Biochemist: The target is small ribosomal subunit protein bS6.

Target sequence: MRHYEIVFLVHPDQSEQVPAMIERYRSSIEGADGKIHRLEDWGRRQLAYQINKVHKAHYVLMNIECGQETLDEIENAFRFNDAVIRHLTIRRDEAVTEPSPLAKSKEEREERSERRPPASSESESQESADEDEAESDDAEG

Starting minibinder: DSAYEEIKKFFEEELKELEESGDIKNARKAKAALRFFEKYGKELFKAYSPAEVFAIIDEIIARLNQ

Structure prediction before any mutation:
Amino acid sequence: MRHYEIVFLVHPDQSEQVPAMIERYRSSIEGADGKIHRLEDWGRRQLAYQINKVHKAHYVLMNIECGQETLDEIENAFRFNDAVIRHLTIRRDEAVTEPSPLAKSKEEREERSERRPPASSESESQESADEDEAESDDAEG
Amino acid sequence: DSAYEEIKKFFEEELKELEESGDIKNARKAKAALRFFEKYGKELFKAYSPAEVFAIIDEIIARLNQ
Repeated sequence: MRHYEIVFLVHPDQSEQVPAMIERYRSSIEGADGKIHRLEDWGRRQLAYQINKVHKAHYVLMNIECGQETLDEIENAFRFNDAVIRHLTIRRDEAVTEPSPLAKSKEEREERSERRPPASSESESQESADEDEAESDDAEG
Repeated sequence: DSAYEEIKKFFEEELKELEESGDIKNARKAKAALRFFEKYGKELFKAYSPAEVFAIIDEIIARLNQ
């Protein structure tokens, strides 16, 4: 088994499929004795240039440990899923388990605020679950 | 090393496709992304994983071209 870091980008109109995609890949990985060492949903982020006429994409990051057959299944799934507009797979020498700084800066809760303008919550919600990994929780006090 | 070359190749291929299609505006942005990666990529790997670097470059180039 080898370690891989995978980022895949989902068309923003198809963001609702992301949880199901993640569970499907998790089943393929873990069903073949693989492991997911880090999985982060980075939400919709701007692209440097348009892909398929969109300016944003839903980013998902995975650091996995799997065999070649599992990797091939996942990459085929990306290729045949029109919702996945870009993906990149990079082999790593070791597992990555530390949360990404990008997950913190994005603060995944952007839609939890009832589409209402967030009052002060975005500055506070940054501390939520990952205070140890990205920064100290000083920003929350 | 191989992560650096993989990302560089990715941007090179995207730039080539945009140039061949005549999409000058997006080709310019892809070229800026490639140049930024060539200049700062190895330094960014000291603090970020390859996929993180990839996303950082997208965001920086997007902000510069807003």

Structural biologist: Every structure and outcome we discuss is a model's prediction, not an experimental measurement.

Biochemist: The first round mutates the binder at the start of helix 3. What does P50H do?

Structural biologist: It is predicted to weaken binding. Histidine keeps proline's packing against target I90 and R92 and adds a backbone hydrogen bond to target E5, but binder F54 loses touch with target R86. Proline's rigidity may help position this helix. The starting design remains the incumbent, our best so far.

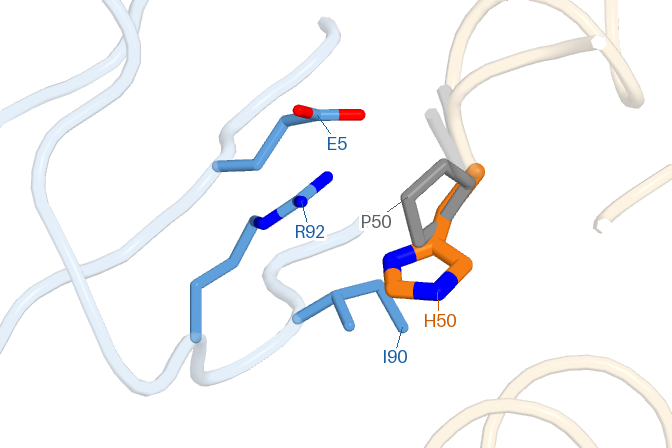
P50H beside target E5, I90 and R92, with the old side chain gray, the new one orange and target residues blue. Throughout, dashed lines are the polar contacts of just the one model drawn; the discussion ignores those that don't recur across predictions.

Biochemist: What about A30Y, in helix 2?

Structural biologist: That is predicted to be severely damaging. Alanine sits against target Y49, and with tyrosine the binder can no longer be placed reliably. A large ring probably has no room there.

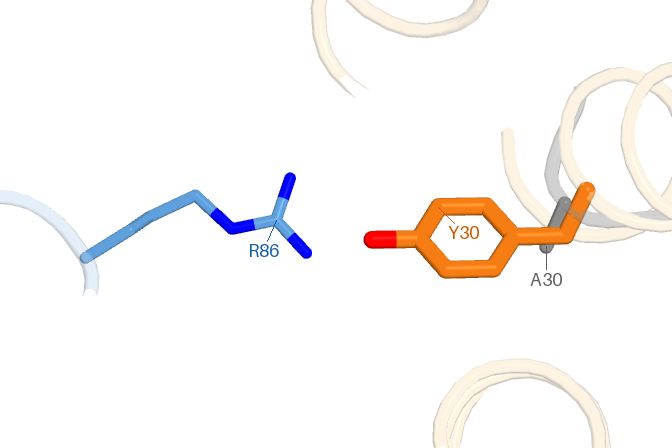
A30Y with target R86, the old binder overlaid on the new pose.

Biochemist: And F11D/S49N, in helix 1 and the loop before helix 3?

Structural biologist: The pair underperforms in silico. Binder S49 hydrogen-bonds to target E5, which asparagine only grazes, and binder D58 loses its bond to the backbone of target A48. Position 11 hardly meets the target either way, though aspartate might unsettle the binder's fold. Neither mutation can be blamed alone.

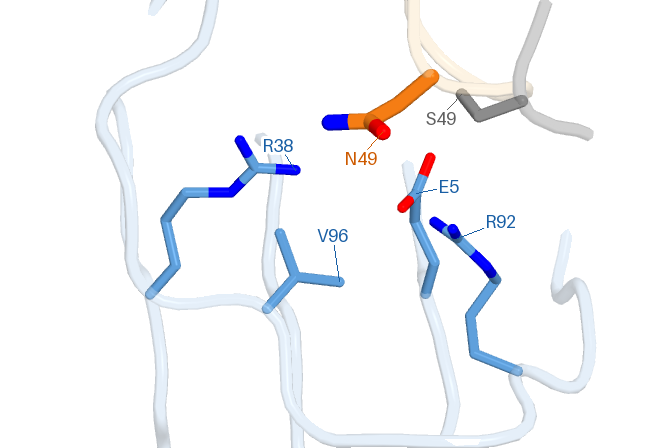
S49N with target E5, R38, R92 and V96.

Biochemist: How does E52L fare in helix 3?

Structural biologist: It is expected to hurt. Leucine still rests against target W42 and L102 and also reaches P101, but gives up glutamate's salt bridge to target R38 and hydrogen bond to S100. Hydrophobic contact apparently cannot replace those polar interactions.

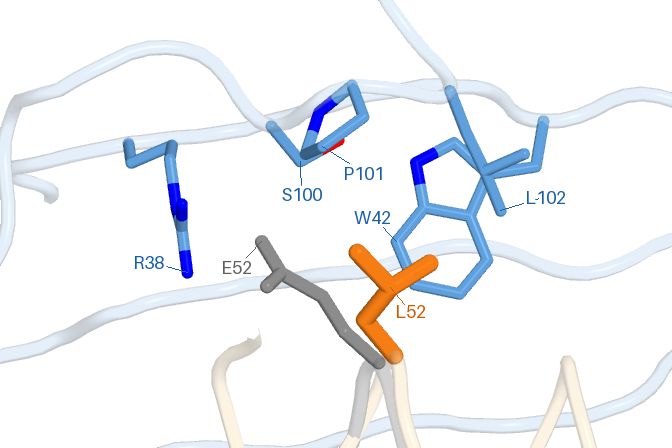
E52L amid target R38, W42, S100, P101 and L102.

Biochemist: What happens with F10L, in helix 1?

Structural biologist: It is predicted to be tolerated, with no gain, so the incumbent stays. Either side chain lies against target R86, suggesting the ring is dispensable. Nearby, binder E6 replaces I7 against target I90, and binder F11 settles onto target Y49.

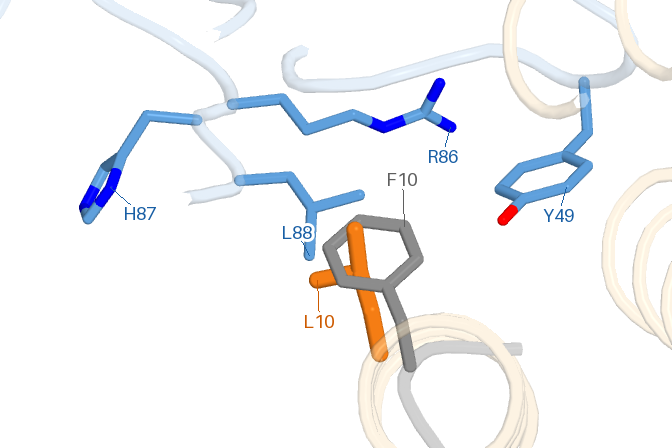
F10L with target Y49, R86, H87 and L88.

Biochemist: And next door, F11Y?

Structural biologist: Predicted binding is about the same, and phenylalanine stays. Both rings only brush target Y49, and the added hydroxyl finds no partner on the target.

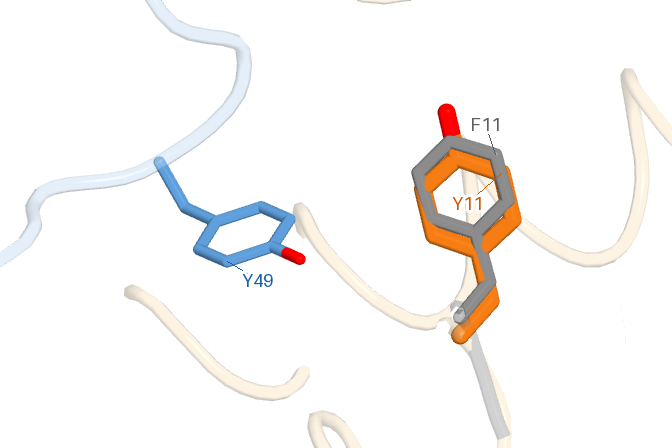
F11Y near target Y49.

Biochemist: What does E6R/S49T do?

Structural biologist: This pair outperforms the starting design in silico and becomes the incumbent. In helix 1, glutamate had no lasting contact, whereas arginine lies against target L88 and hydrogen-bonds to the backbone of T89. In the loop, threonine keeps the bond to target E5, adds one to R38 and touches V96. Binder E52 loses its bond to target S100. Both new residues gain contacts, so the credit cannot be divided.

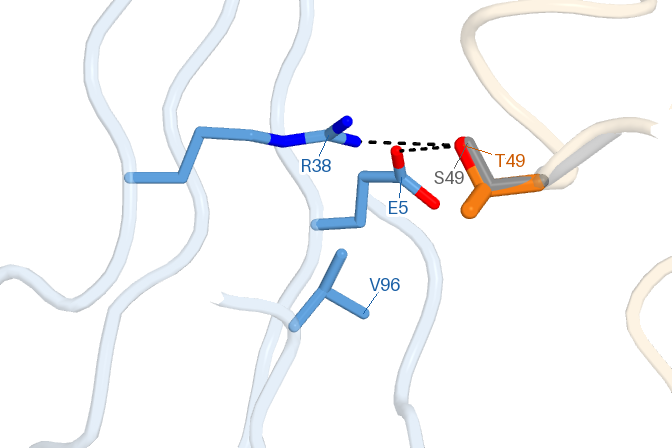
S49T with target E5, R38 and V96, the old binder overlaid on the new pose.

Biochemist: In the same loop, what about Y48W?

Structural biologist: It is predicted to be neutral and is not kept. Tryptophan extends tyrosine's contact with target P101 to L102, and binder E52 regains its bond to target S100, yet the extra contacts bring no evident benefit.

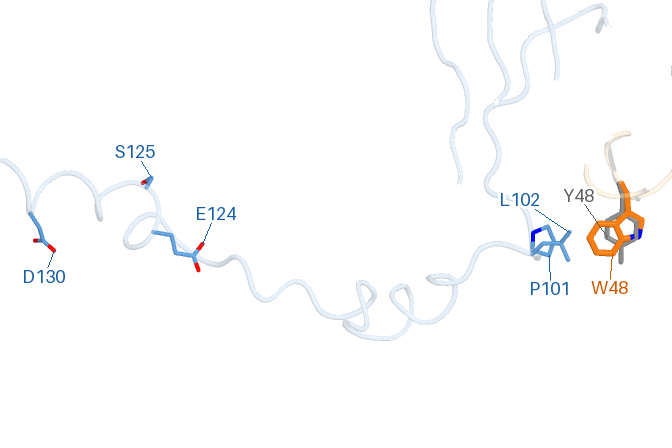
Y48W with target residues including P101 and L102.

Biochemist: And E43D, in helix 2?

Structural biologist: No real change is expected, so the incumbent stands. The mutation preserves the charge, and neither side chain steadily engages the target.

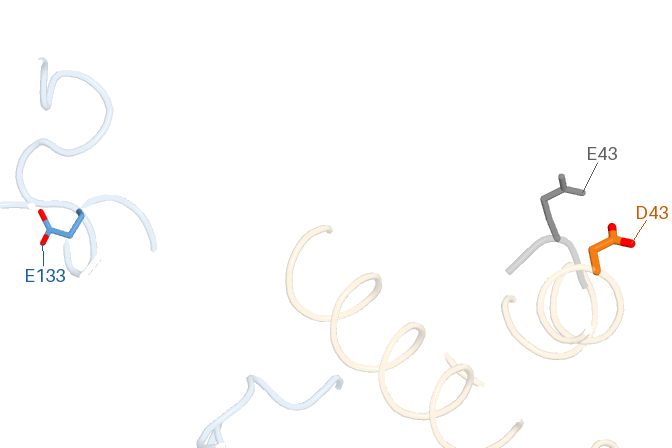
E43D with target E133.

Biochemist: What comes of reversing a charge with E52K?

Structural biologist: That design is predicted to bind far worse. The salt bridge to target R38 gives way to two positive charges close together. Lysine touches target W42 and L61, but the binder shifts and its Y48 leaves target P101. Together with E52L, this suggests that removing the negative charge is costly and reversing it costlier still.

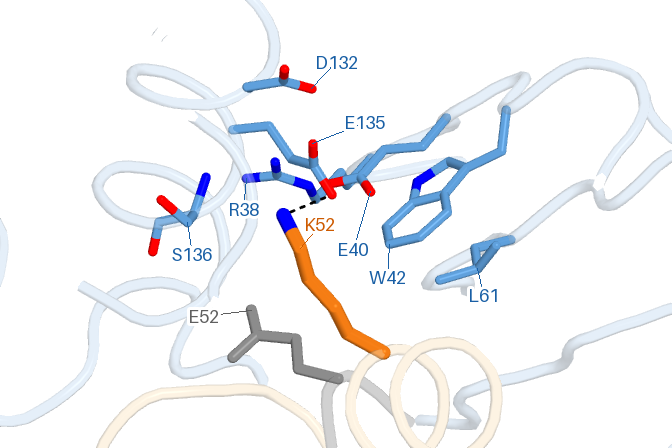
E52K with target residues including R38, W42 and L61.

Biochemist: How about E38S/A51H, in helices 2 and 3?

Structural biologist: Together they are expected to hurt badly. Binder position 38 has no stable contact before or after. At 51, alanine rests on target E5 and V7, while histidine also reaches I6, L61, L88 and I90, hydrogen-bonding to E5 and the L88 backbone. Meanwhile, binder F54 loses target L88. Those new contacts may reflect crowding against the target's strands, though this round does not isolate the histidine.

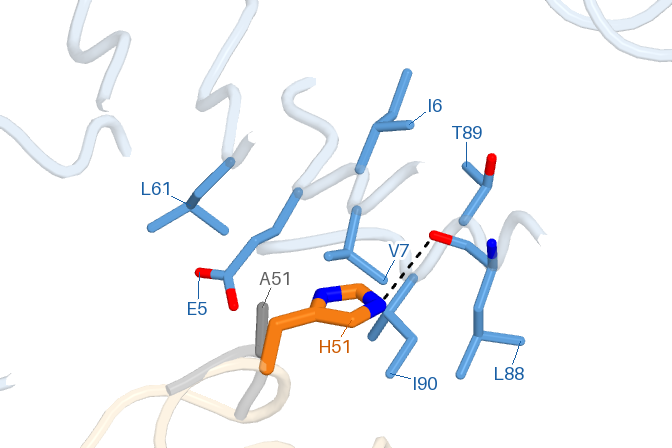
A51H with target residues including E5, V7, L61 and L88.

Biochemist: And A51G on its own?

Structural biologist: Glycine is predicted to strengthen binding and joins the incumbent. Alanine's packing against target E5 and V7 disappears, and the binder backbone hydrogen-bonds to E5. Histidine made that bond too, so the likelier advantage is size: without a side chain, helix 3 may sit more comfortably on the sheet.

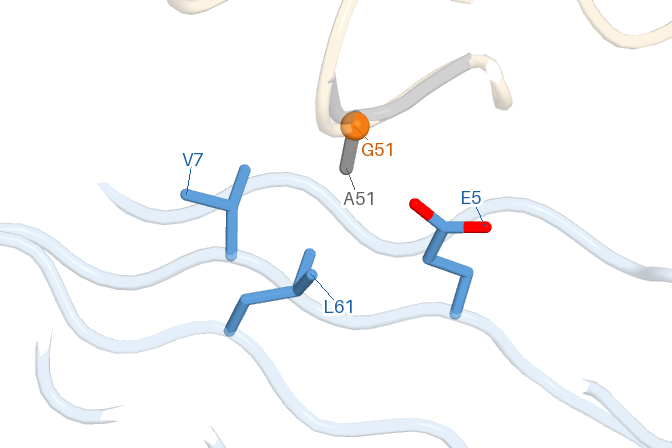
A51G beside target E5, V7 and L61.

Biochemist: Back in the loop, what does T49I do?

Structural biologist: It underperforms by a wide margin in silico. Isoleucine touches target E5 and L61 but lacks the hydroxyl that bonded to E5 and R38. Binder E52 also loses its salt bridge to target R38, and binder F54 its contact with target L88. The hydroxyl seems to organize this charged patch.

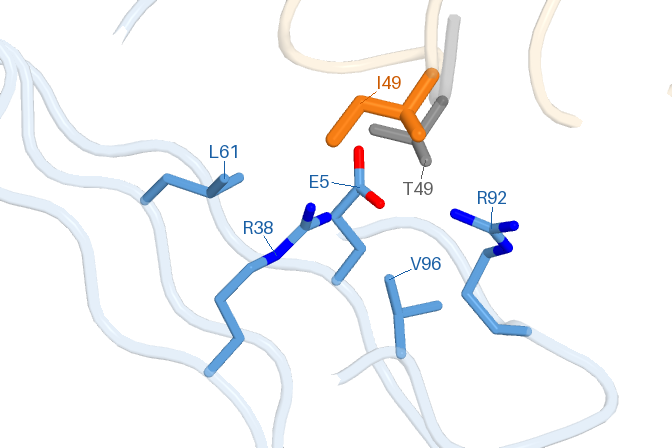
T49I with target E5, R38, L61, R92 and V96.

Biochemist: What about D1Q, at the binder's N terminus?

Structural biologist: It is predicted to be advantageous and is carried forward. The contacts do not explain why: neither residue holds onto the target, and binder R6 actually loses its bond to the backbone of target T89.

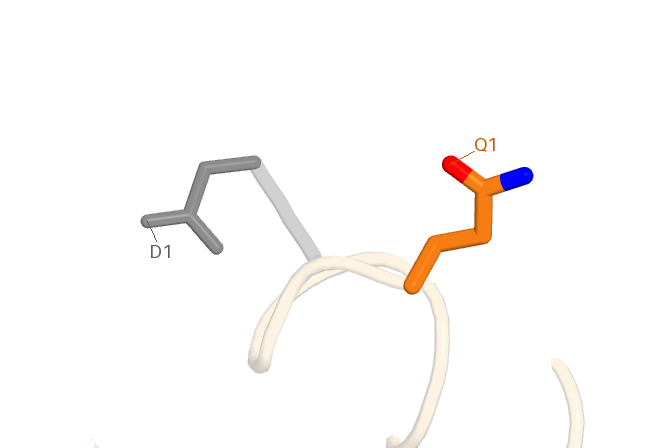
D1Q, with the old binder overlaid on the new pose and no target residue close enough to draw.

Biochemist: And E12Q, in helix 1?

Structural biologist: It performs about like the incumbent in silico and is left behind. Neither residue makes a persistent target contact, although the bond from binder R6 to target T89 returns.

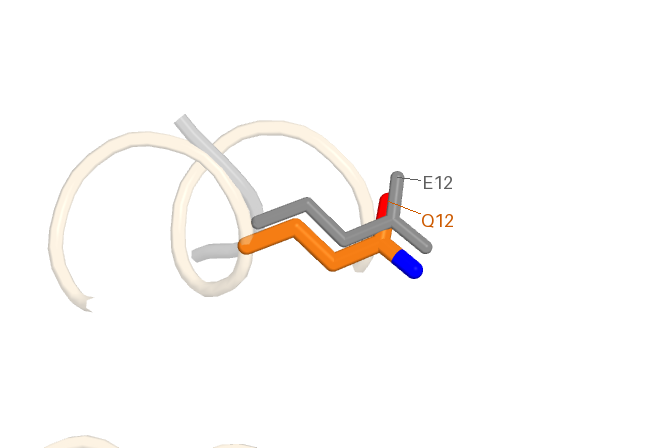
E12Q, with no target residue close enough to draw.

Biochemist: How does D58V fare, midway along helix 3?

Structural biologist: Valine is predicted to weaken binding sharply. Aspartate touches target L47 and hydrogen-bonds to Y59 and the A48 backbone. Valine leans on target Y59, with a bond between its own backbone and that of A48. Despite some gains elsewhere, binder R6, E52 and A62 lose their packing against target L88, W42 and Q46, respectively. A short side chain that branches near the backbone may fit poorly here and disturb the wider interface.

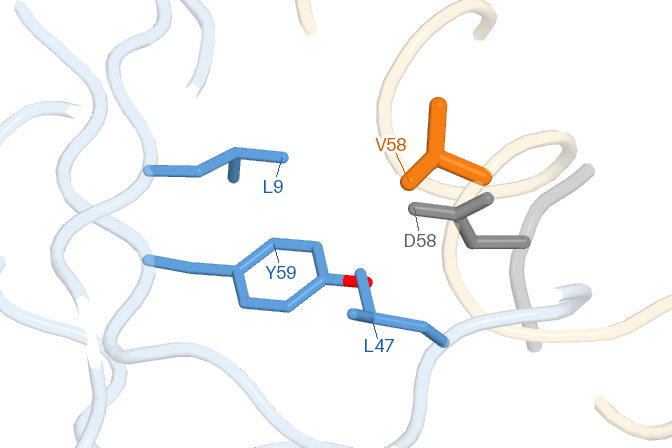
D58V with target L9, L47 and Y59, the old binder overlaid on the new pose.

Biochemist: What about V53T, in the same helix?

Structural biologist: It is predicted to be tolerated but does not displace the incumbent. Neither residue steadily contacts the target. Binder T49 loses its bond to target R38, and binder F54 its contact with target V7, at no apparent cost.

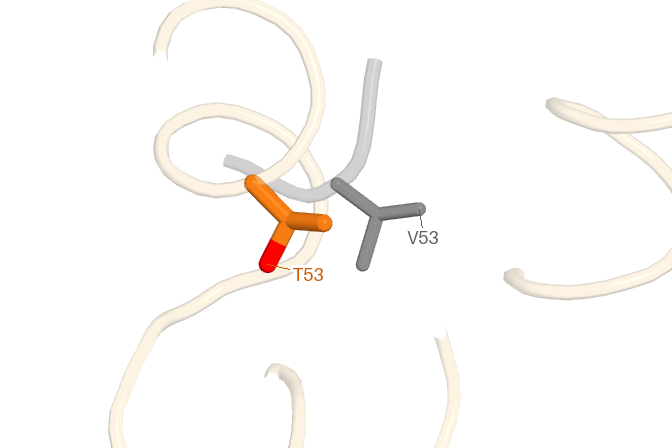
V53T, with no target residue near enough to show.

Biochemist: And D58M?

Structural biologist: This design is predicted to bind better and becomes the incumbent. Methionine trades aspartate's hydrogen bonds for packing along target L47, A48 and Y49. Binder E17 gains a salt bridge to target R86, and binder F54 reaches target L9. Given the valine result, hydrophobicity alone is not enough. Methionine's length and flexibility probably let it follow this target loop.

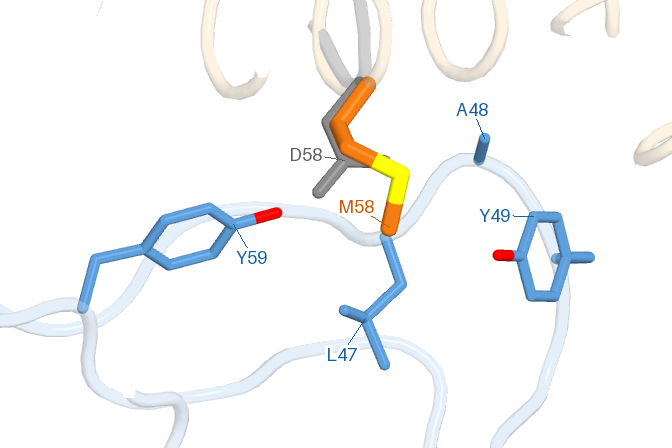
D58M with target L47, A48, Y49 and Y59, the old binder overlaid on the new pose.

Biochemist: Which design comes out best overall?

Structural biologist: The one carrying D1Q/E6R/S49T/A51G/D58M. It is predicted to bind far better than the starting design, and its interface is modelled with confidence.

Final sequence: QSAYERIKKFFEEELKELEESGDIKNARKAKAALRFFEKYGKELFKAYTPGEVFAIIMEIIARLNQ

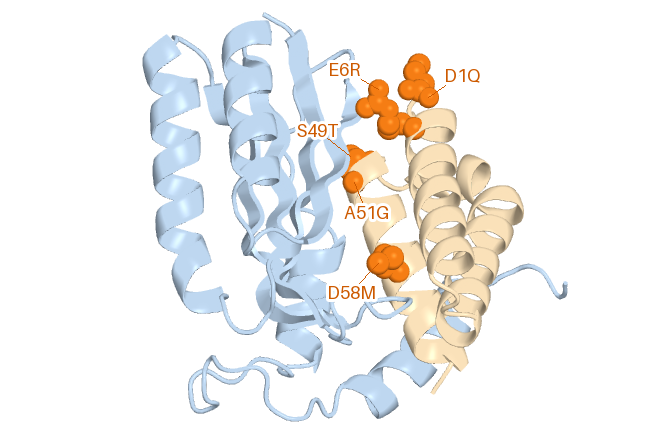
The final complex, with the target pale blue, the binder pale orange and side chains that differ from the start as orange spheres.

Biochemist: So what does this target want from a binder?

Structural biologist: The predictions favor helix 3 lying close against the target's strands, anchored by polar contacts at its start. That means a small hydroxyl side chain at binder position 49 for target E5, proline at 50 against target I90 and R92, glycine at 51, and glutamate at 52 to pair with target R38. Farther along, binder F54 covers target V7, L9 and L88, while a long, flexible hydrophobic residue at 58 suits the target loop from L47 to Y49.

On the other helices, the modelled interface surrounds target Y49 with binder residues including E14, L18, N26 and a small A30, while binder E14 and E17 pair with target R86. Either phenylalanine or leucine serves at binder position 10. Arginine at 6 is favored in combination with threonine at 49.

Biochemist: And what should a designer avoid?

Structural biologist: The predictions disfavor bulk at binder position 30 and probably 51, histidine at 50, losing the hydroxyl at 49, removing or reversing the charge at 52, and valine at 58. They favor side chains that match the local space and charge, and do not reliably reward extra contacts alone.